Client: The target is Mediator of RNA polymerase II transcription subunit 31, from Kluyveromyces lactis: MSQQASTELTIEEGELPTRFEIELEFVQSLANIPYVTYLLTQLQLWQDPKFKRYLKYLEYWHEPEYAQCIVYPNSLFVLKLLNTLFEGSTVNENGVLEGCEHVPRILQTQGTQWMNEMVERWRE

The starting antibody Fv, numbered sequentially along each chain, is: VH: QVQLVQSGAEVKKPGASVKVSCKAFGYIFGHDTFHWVRQAPGQGLEWVGWILRYNGITNYAQKFQGRVTMTRDTSISTAYMELSRLRSDDTAVYYCARKFIPFFSGLYEEYWGQGTMVTVSS VL: DIQMTQSPSSVSASVGDRVTIACRASQSISNRLNWYQQRPGKAPQLLIYAASNLYSGVPSRFSGSGSGTDFTLTINSLQPEDFATYYCQQRYTAPFTFGGGTKLEIK

Computed backbone of the complex, before any changes:
């Protein structure tokens, strides 16, 4: 069934990921806090208005039809956390976000702590 | 503009099957889920199930489990609902609804077909 | 299954009135509630999604509020075209159940 993605691409059917697969892979990667921290700091996405809009767009993964495809439920928690942290930020005259300088540090500390707490609850 | 067109009305006898089609028109670059909802004459709306266009994963209301099959043909942007072992209380208008999320858009789009009357009578 | 209870089942009102329709879920559904309008002989049309978000193209006289188990649809300054049946639907977990409907009669 996942092979349906290849029919949307004309040059290399089955070898190129669909947009759905790309977005699913990315959303699930959000459970990896060190990886997300790397994206924010090394690629400077913490101040990128396009990245903010992209994270907001990905909120559709919370809808039941799409959430059922998520293997790592912590991914959706981190997605919501990031969107919350970017809330209230604005684009300045240089085209970058202001008011979100704290995002990478908070994600590193709070995100890791919350994920650890969730893991402990699942173990009971 | 017409966005979803459903197949025409059907008259069936008890025990038969019916397959309703729902063809989507227009912009296709986004995520689609097709929902099926029915409405018996003079009654309210009843959710039947969904199918996710990308991978064909379905979710059916329990009362239809074992009698309903939802499929899709991505090459012609068409969703199908087949209901088997029809009974007189399956008489209803069957609607498809397309939940569409354009790529990179924050916009939620929802379109409904015109409905397909299915009448089950001896 | 989550049961959705609408009240009232019908209401008669005049053009220009404010009408409020209630919907109660049998368990918390967060804000995962849609409101639909269905005119006689037509398919339902989405009015409000996620409890309070106005769907594109819907007049601003429609508004939604609530979270958890209690939700309302409000129509300010009722218009003749608002004669219809209104349904709530929870989108929290499948099956996506509807309320029983509220028939709005104008006059």
């Amino acid at each position: 069934m996942s092979q349906q993605a290849s029919t949307e691409l004309t040059i290399e059917e089955g070898e190129l990921p669909t947009r759905f697969e790309i977005e699913l892979e990315f959303v699930q990667s959000l459970a990896n806090i060190p990886y997300v921290t790397y994206l924010l700091t090394q690629l400077q996405l913490w101040q990128d208005p396009k990245f903010k809009r992209y994270l907001k767009y990905l909120e559709y993964w919370h809808e039941p039809e799409y959430a059922q495809c998520i293997v790592y439920p912590n991914s959706l928690f981190v997605l919501k956390l990031l969107n919350t942290l970017f809330e209230g930020s604005t684009v300045n005259e240089n085209g970058v976000l202001e008011g979100c300088e704290h995002v990478p540090r908070i994600l590193q500390t709070q995100g890791t702590q919350w994920m650890n707490e969730m893991v402990e609850r699942w173990r009971e | 503009q017409v966005q979803l067109v459903q197949s025409g009305a059907e008259v069936k006898k008890p025990g038969a099957s019916v397959k309703v089609s729902c063809k989507a028109f227009g912009y296709i670059f986004g995520h689609d889920t097709f929902h099926w909802v029915r409405q018996a004459p003079g009654q309210g709306l009843e959710w039947v199930g969904w199918i996710l266009r990308y991978n064909g994963i379905t979710n059916y209301a329990q009362k239809f489990q074992g009698r309903v099959t939802m499929t899709r043909d991505t090459s012609i942007s068409t969703a199908y609902m087949e209901l088997s072992r029809l009974r007189s209380d399956d008489t209803a208008v069957y609607y498809c609804a397309r939940k569409f999320i354009p790529f990179f858009s924050g916009l939620y789009e929802e379109y409904w077909g015109q409905g397909t009357m299915v009448t089950v009578s001896s | 299954d989550i049961q959705m209870t609408q009240s009232p089942s019908s209401v008669s009102a005049s053009v220009g009135d404010r009408v409020t329709i209630a919907c109660r879920a049998s368990q918390s559904i967060s804000n995962r509630l849609n409101w639909y309008q269905q005119r006689p002989g037509k398919a339902p049309q989405l009015l409000i999604y996620a409890a309070s978000n106005l769907y594109s193209g819907v007049p601003s006289r429609f508004s939604g509020s609530g979270s958890g188990t209690d939700f309302t649809l409000t129509i300010n300054s009722l218009q003749p075209e608002d004669f219809a049946t209104y349904y709530c639907q929870q989108r929290y977990t499948a099956p996506f159940t509807f309320g029983g409907g509220t028939k709005l009669e104008i006059k």

Consultant: All structures and outcomes here come from comparing computed models, not from measurement.

Client: What does VH F103Y do? Phe103 rests against the target's Arg19.

Consultant: Predicted binding is essentially unchanged, so the starting sequence remains the working design. Tyrosine keeps the Arg19 contact, suggesting that either ring serves, although VL Arg91 loses its salt bridge to target Glu65.

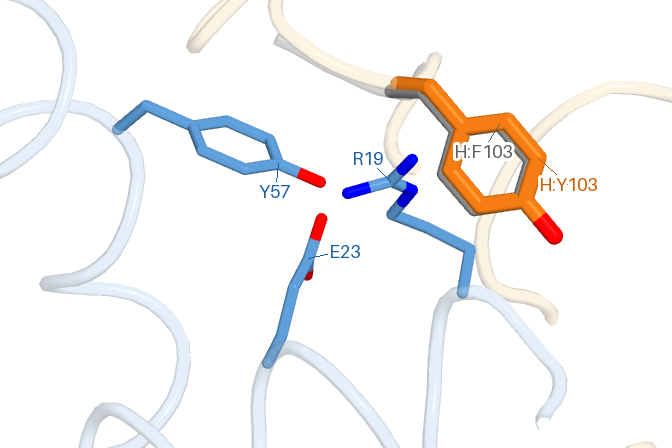
VH F103Y, with the old side chain gray, the new one orange, and target Arg19, Glu23 and Tyr57 blue. Here and below, any dashes link polar atoms that lie close in one sampled model; some don't hold up in repeat predictions, and the text doesn't count them.

Client: And VH T33V? In CDR-H1, Thr33 lies against target Glu65 and hydrogen-bonds to Tyr66.

Consultant: That reduces predicted binding, so threonine stays. Valine touches both target residues but has no hydroxyl for the hydrogen bond. That may be the cost, along with a lost salt bridge between VL Arg32 and target Glu63.

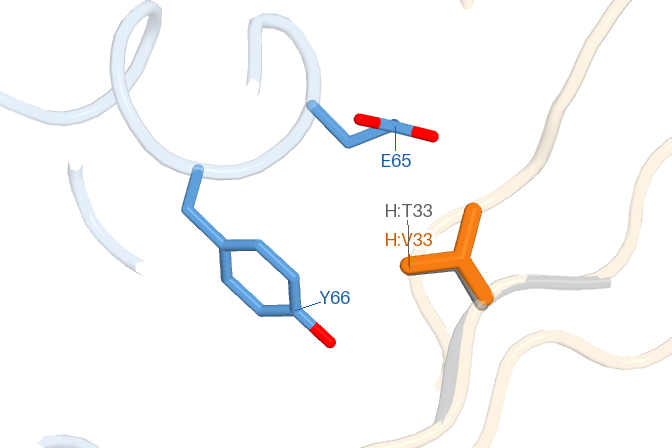
VH T33V beside target Glu65 and Tyr66.

Client: VH Asp32 only grazes target Tyr66. What about D32F?

Consultant: Predicted binding falls sharply, and the edit is dropped. No reliable binding arrangement emerges. So slight a contact cannot explain this; perhaps aspartate supports the loop's shape.

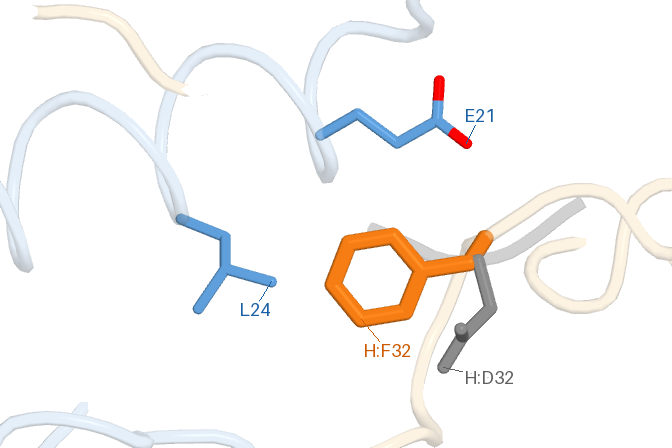
VH D32F with target Glu21 and Leu24, the old binder overlaid on the new pose.

Client: How does VH G30S fare? Gly30 has no lasting contact with the target.

Consultant: Predicted binding improves slightly, and the edit enters the working design. Serine makes no stable contact either, but nearby contacts shift: VH His31 and Ile101 gain backbone hydrogen bonds to target Tyr66 and Arg19, respectively, while a few others disappear. Replacing flexible glycine may steady the loop.

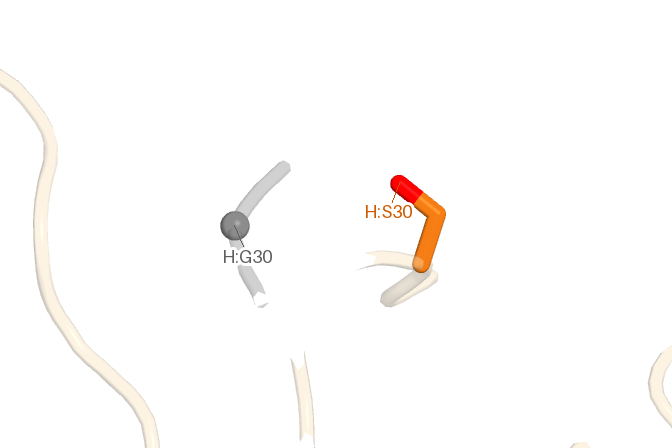
VH G30S, the old binder overlaid on the new pose, with no target residue near enough to draw.

Client: What about VH I101E with F104L, in CDR-H3? Besides its backbone bond, Ile101 touches target Tyr60 and Tyr66, while Phe104 meets target Arg53, Tyr54 and Tyr57.

Consultant: The pair greatly reduces predicted binding and is set aside. The antibody cannot be placed with confidence. Burying a charge against two tyrosines is a plausible cause, but the edits' effects cannot be separated.

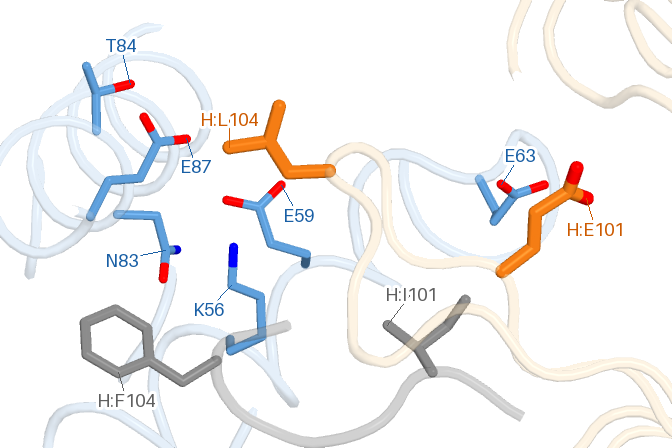
VH I101E and F104L with target Lys56, Glu59, Glu63, Asn83, Thr84 and Glu87, the old binder overlaid on the new pose.

Client: Another variant combines VH H31L, I101W and F104M. Ile101 and Phe104 sit as before, and His31 touches target Arg19, Phe20, Tyr60 and Tyr66, hydrogen-bonding to both tyrosines.

Consultant: Predicted binding is much reduced, and none is kept. The complex is too uncertain to read contacts from. Leucine cannot make histidine's side-chain hydrogen bond and tryptophan may be too bulky, though neither is tested alone.

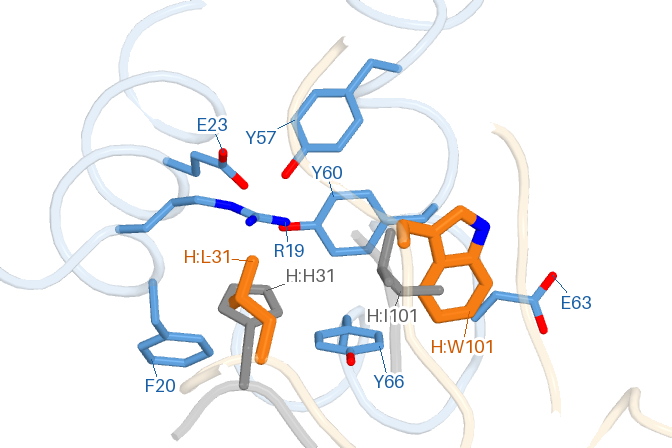
VH H31L and I101W among target Arg19, Phe20, Glu23, Tyr57, Tyr60, Glu63 and Tyr66.

Client: And VH D32L with VL R32I? Asp32 now has no regular target partner, and Arg32 just brushes target His62, Glu63 and Pro64.

Consultant: There is a large drop in predicted binding, so the working design stands. No dependable pose appears, and the old contacts do not say why. Both hydrophobic replacements of VH Asp32 accompany steep losses, hinting at a structural role, though the VL edit may contribute here.

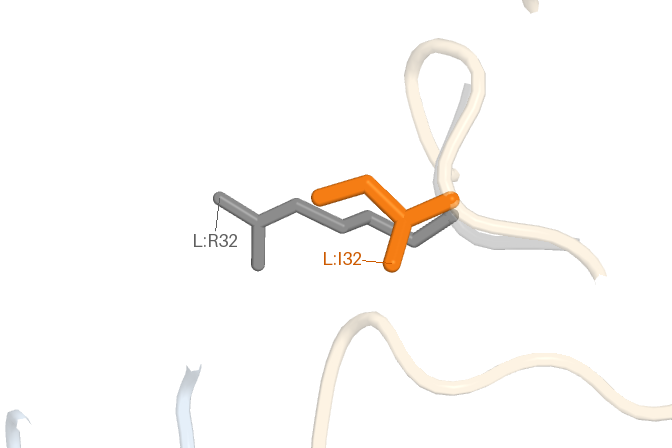
VL R32I, the old binder overlaid on the new pose, with no target residue within drawing range.

Client: What does VH T33V do with Ser30 present? Thr33 still touches target Glu65 and bonds to Tyr66.

Consultant: Predicted binding is about level, and the edit is not adopted. Valine again lies against both residues. New contacts from VH Lys23, Phe25 and Gly26 to the target's N-terminal stretch may offset the missing hydrogen bond.

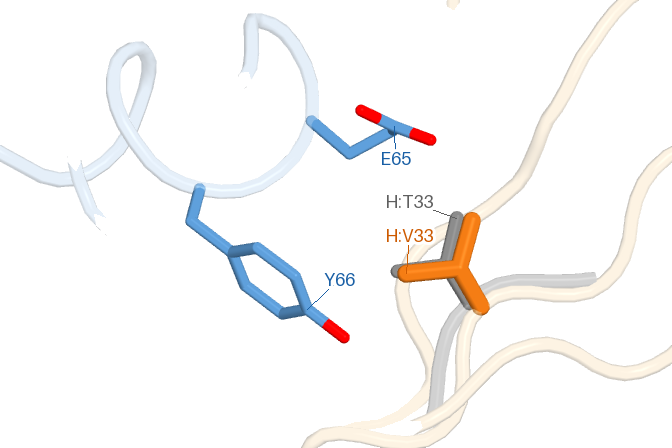
VH T33V with target Glu65 and Tyr66, the old binder overlaid on the new pose.

Client: How about VH F29S with Y54S? Phe29 has no consistent target contact, while Tyr54, in CDR-H2, leans on target Phe20 and Glu21 and hydrogen-bonds to the latter.

Consultant: Together they improve predicted binding, and both carry forward. VH Ser29 hydrogen-bonds to target Arg19, and VH Ser30 to the backbone of target Phe20. VH Ser54 keeps Phe20 but gives up Glu21. Small polar residues may let the loops settle closer, though neither edit can take sole credit.

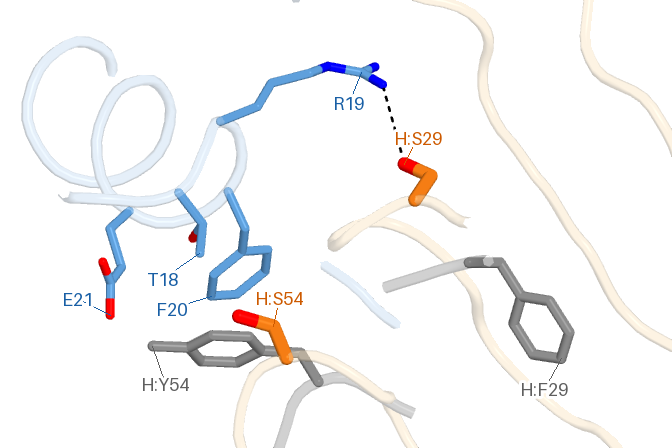
VH F29S and Y54S near target Thr18, Arg19, Phe20 and Glu21.

Client: And VH T33N, where threonine retains its contacts with target Glu65 and Tyr66?

Consultant: It cuts predicted binding severely and is discarded. No trustworthy pose results. Since valine is tolerated better, a compact, beta-branched shape probably matters more here than polarity.

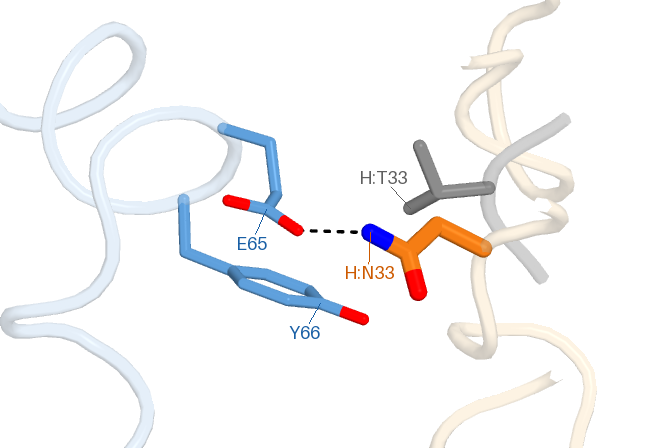
VH T33N beside target Glu65 and Tyr66.

Client: What about VH H31D with VL R32Y? His31 now touches target Arg19 and Phe20 and bonds to Glu23, Tyr60 and Tyr66. Arg32 bonds to the backbone of target His62.

Consultant: Predicted binding is strongly reduced, so this variant is left behind. Its placement is uncertain, but aspartate could be repelled by target Glu23.

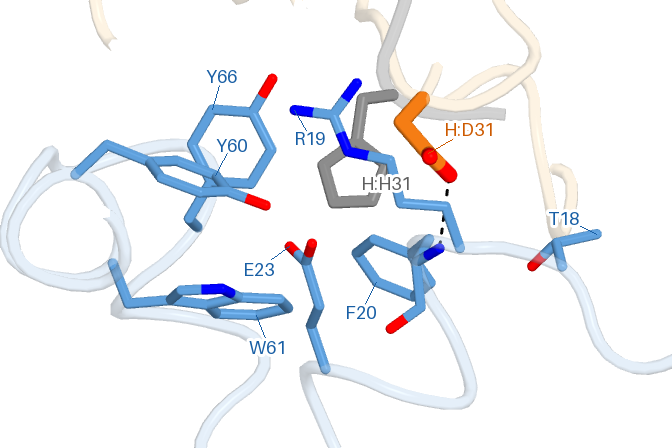
VH H31D among target Thr18, Arg19, Phe20, Glu23, Tyr60, Trp61 and Tyr66.

Client: Suppose those same residues get VH H31T and VL R32Y, along with VL Y55H, where tyrosine has no settled target contact.

Consultant: Predicted binding is improved, and all three join the working design. VH Thr31 keeps the backbone bond to target Tyr66 and nestles against it, while VH Ile57 gains contact with target Gln68. VL Tyr32 only skims target His62 and Glu63, and VL His55 finds no partner. As R32Y also appears in the previous variant, Asp31 is the likelier culprit there. Compact, neutral threonine may fit well, but its contribution is not isolated.

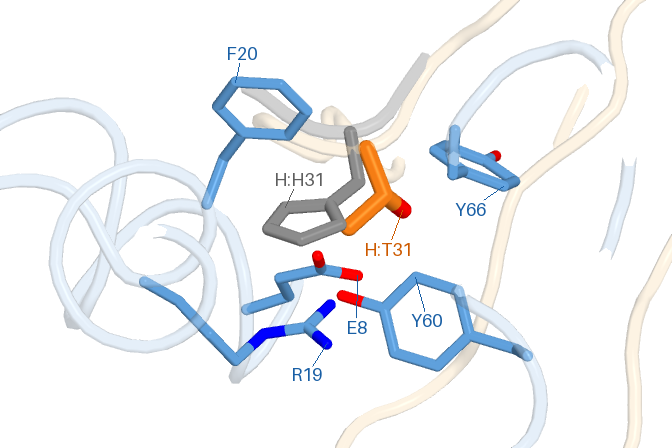
VH H31T with target Glu8, Arg19, Phe20, Tyr60 and Tyr66, the old binder overlaid on the new pose.

Client: And VH T33V with F104G? Thr33 now touches only target Glu65, and Phe104 lies against target Lys50, Arg53, Tyr54 and Tyr57.

Consultant: This variant improves predicted binding and becomes the working design. Val33 contacts target Glu65 and Tyr66, while Gly104 hardly reaches target Tyr57. Threonine's hydrogen bond is already absent, so valine may now add packing at little cost. Glycine might relax CDR-H3, but the contacts do not explain why losing the ring is tolerated.

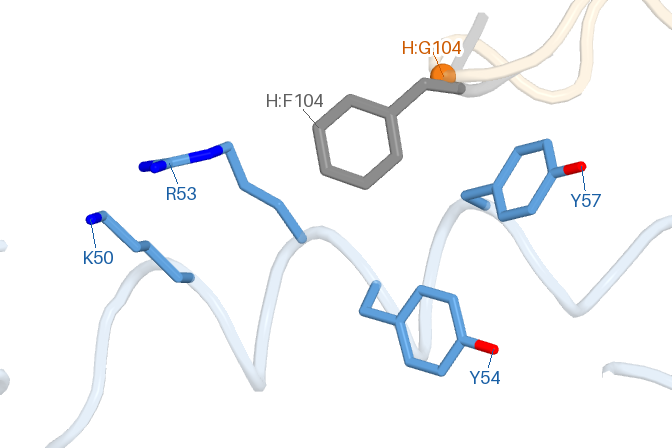
VH F104G with target Lys50, Arg53, Tyr54 and Tyr57.

Client: What about VH I57G, F103Y and G106P? Ile57 meets target Gln68, Phe103 rests on target Arg19 and Tyr57, and Gly106 lightly touches target Tyr57 and Tyr60.

Consultant: Predicted binding hardly moves, so the working design stays. Tyr103 keeps the same partners, Gly57 only grazes Gln68, and Pro106 brushes target Lys56 and Tyr57. New hydrogen bonds, from VH Ser30 to target Glu12 and from the VH Thr58 backbone to target Gln68, may balance the lost packing.

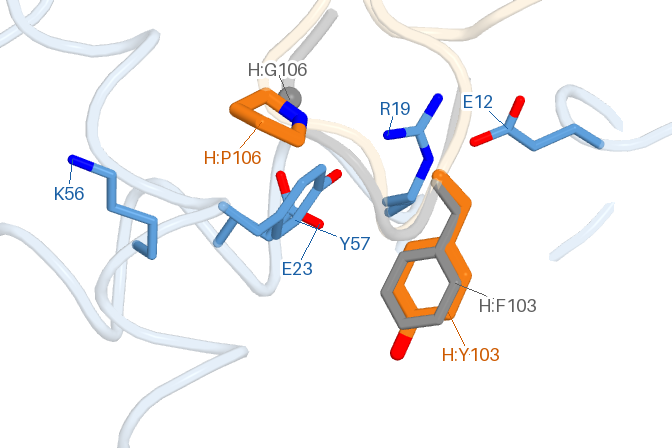
VH F103Y and G106P with target Glu12, Arg19, Glu23, Lys56 and Tyr57.

Client: Which design is best overall?

Consultant: The one carrying VH F29S, G30S, H31T, T33V, Y54S and F104G, plus VL R32Y and Y55H. Its interface is confidently modelled, and predicted binding is greatly improved over the start: VH: QVQLVQSGAEVKKPGASVKVSCKAFGYISSTDVFHWVRQAPGQGLEWVGWILRSNGITNYAQKFQGRVTMTRDTSISTAYMELSRLRSDDTAVYYCARKFIPFGSGLYEEYWGQGTMVTVSS VL: DIQMTQSPSSVSASVGDRVTIACRASQSISNYLNWYQQRPGKAPQLLIYAASNLHSGVPSRFSGSGSGTDFTLTINSLQPEDFATYYCQQRYTAPFTFGGGTKLEIK

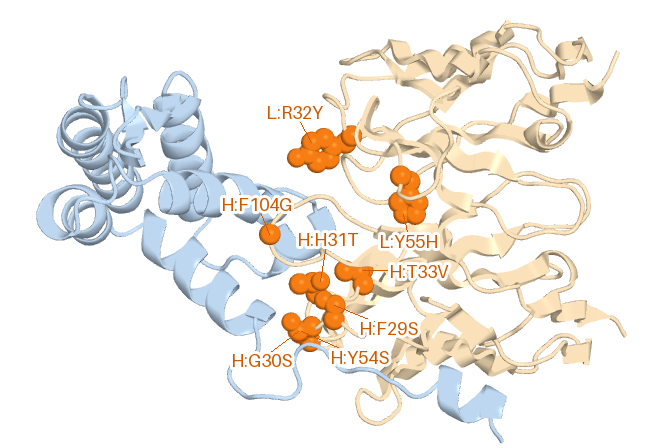
The final complex, with the target pale blue, the binder pale orange and the changed side chains as orange spheres.

Client: So what does this target want from a binder?

Consultant: The predictions favor positive and hydrogen-bonding partners for its acidic patch. VH Lys99 pairs with target Glu63 and Glu65, and VL Arg91 and VH His35 also engage Glu65. Aromatic VH Trp50 and VL Phe96 cover target Pro64 and Glu65. These binder positions are never edited, so their importance is inferred from contacts.

The target's rings take hydrophobic partners in the models: VH Ile101 on Tyr60 and Tyr66, VH Leu52 on Phe20 and Tyr66, and phenylalanine or tyrosine at VH 103 on Tyr57 and nearby Arg19. Small residues are favored around them, with serines at VH 29, 30 and 54 facing target Glu12, Arg19 and Phe20, and threonine at VH 31. VH 33 suits threonine or valine, depending on its neighbors, and VH 104 need not be large.

The predictions disfavor asparagine at VH 33 and hydrophobic replacements for VH Asp32. Less certainly, because those edits come in combinations, they also disfavor aspartate or leucine at VH 31 and glutamate or tryptophan at VH 101.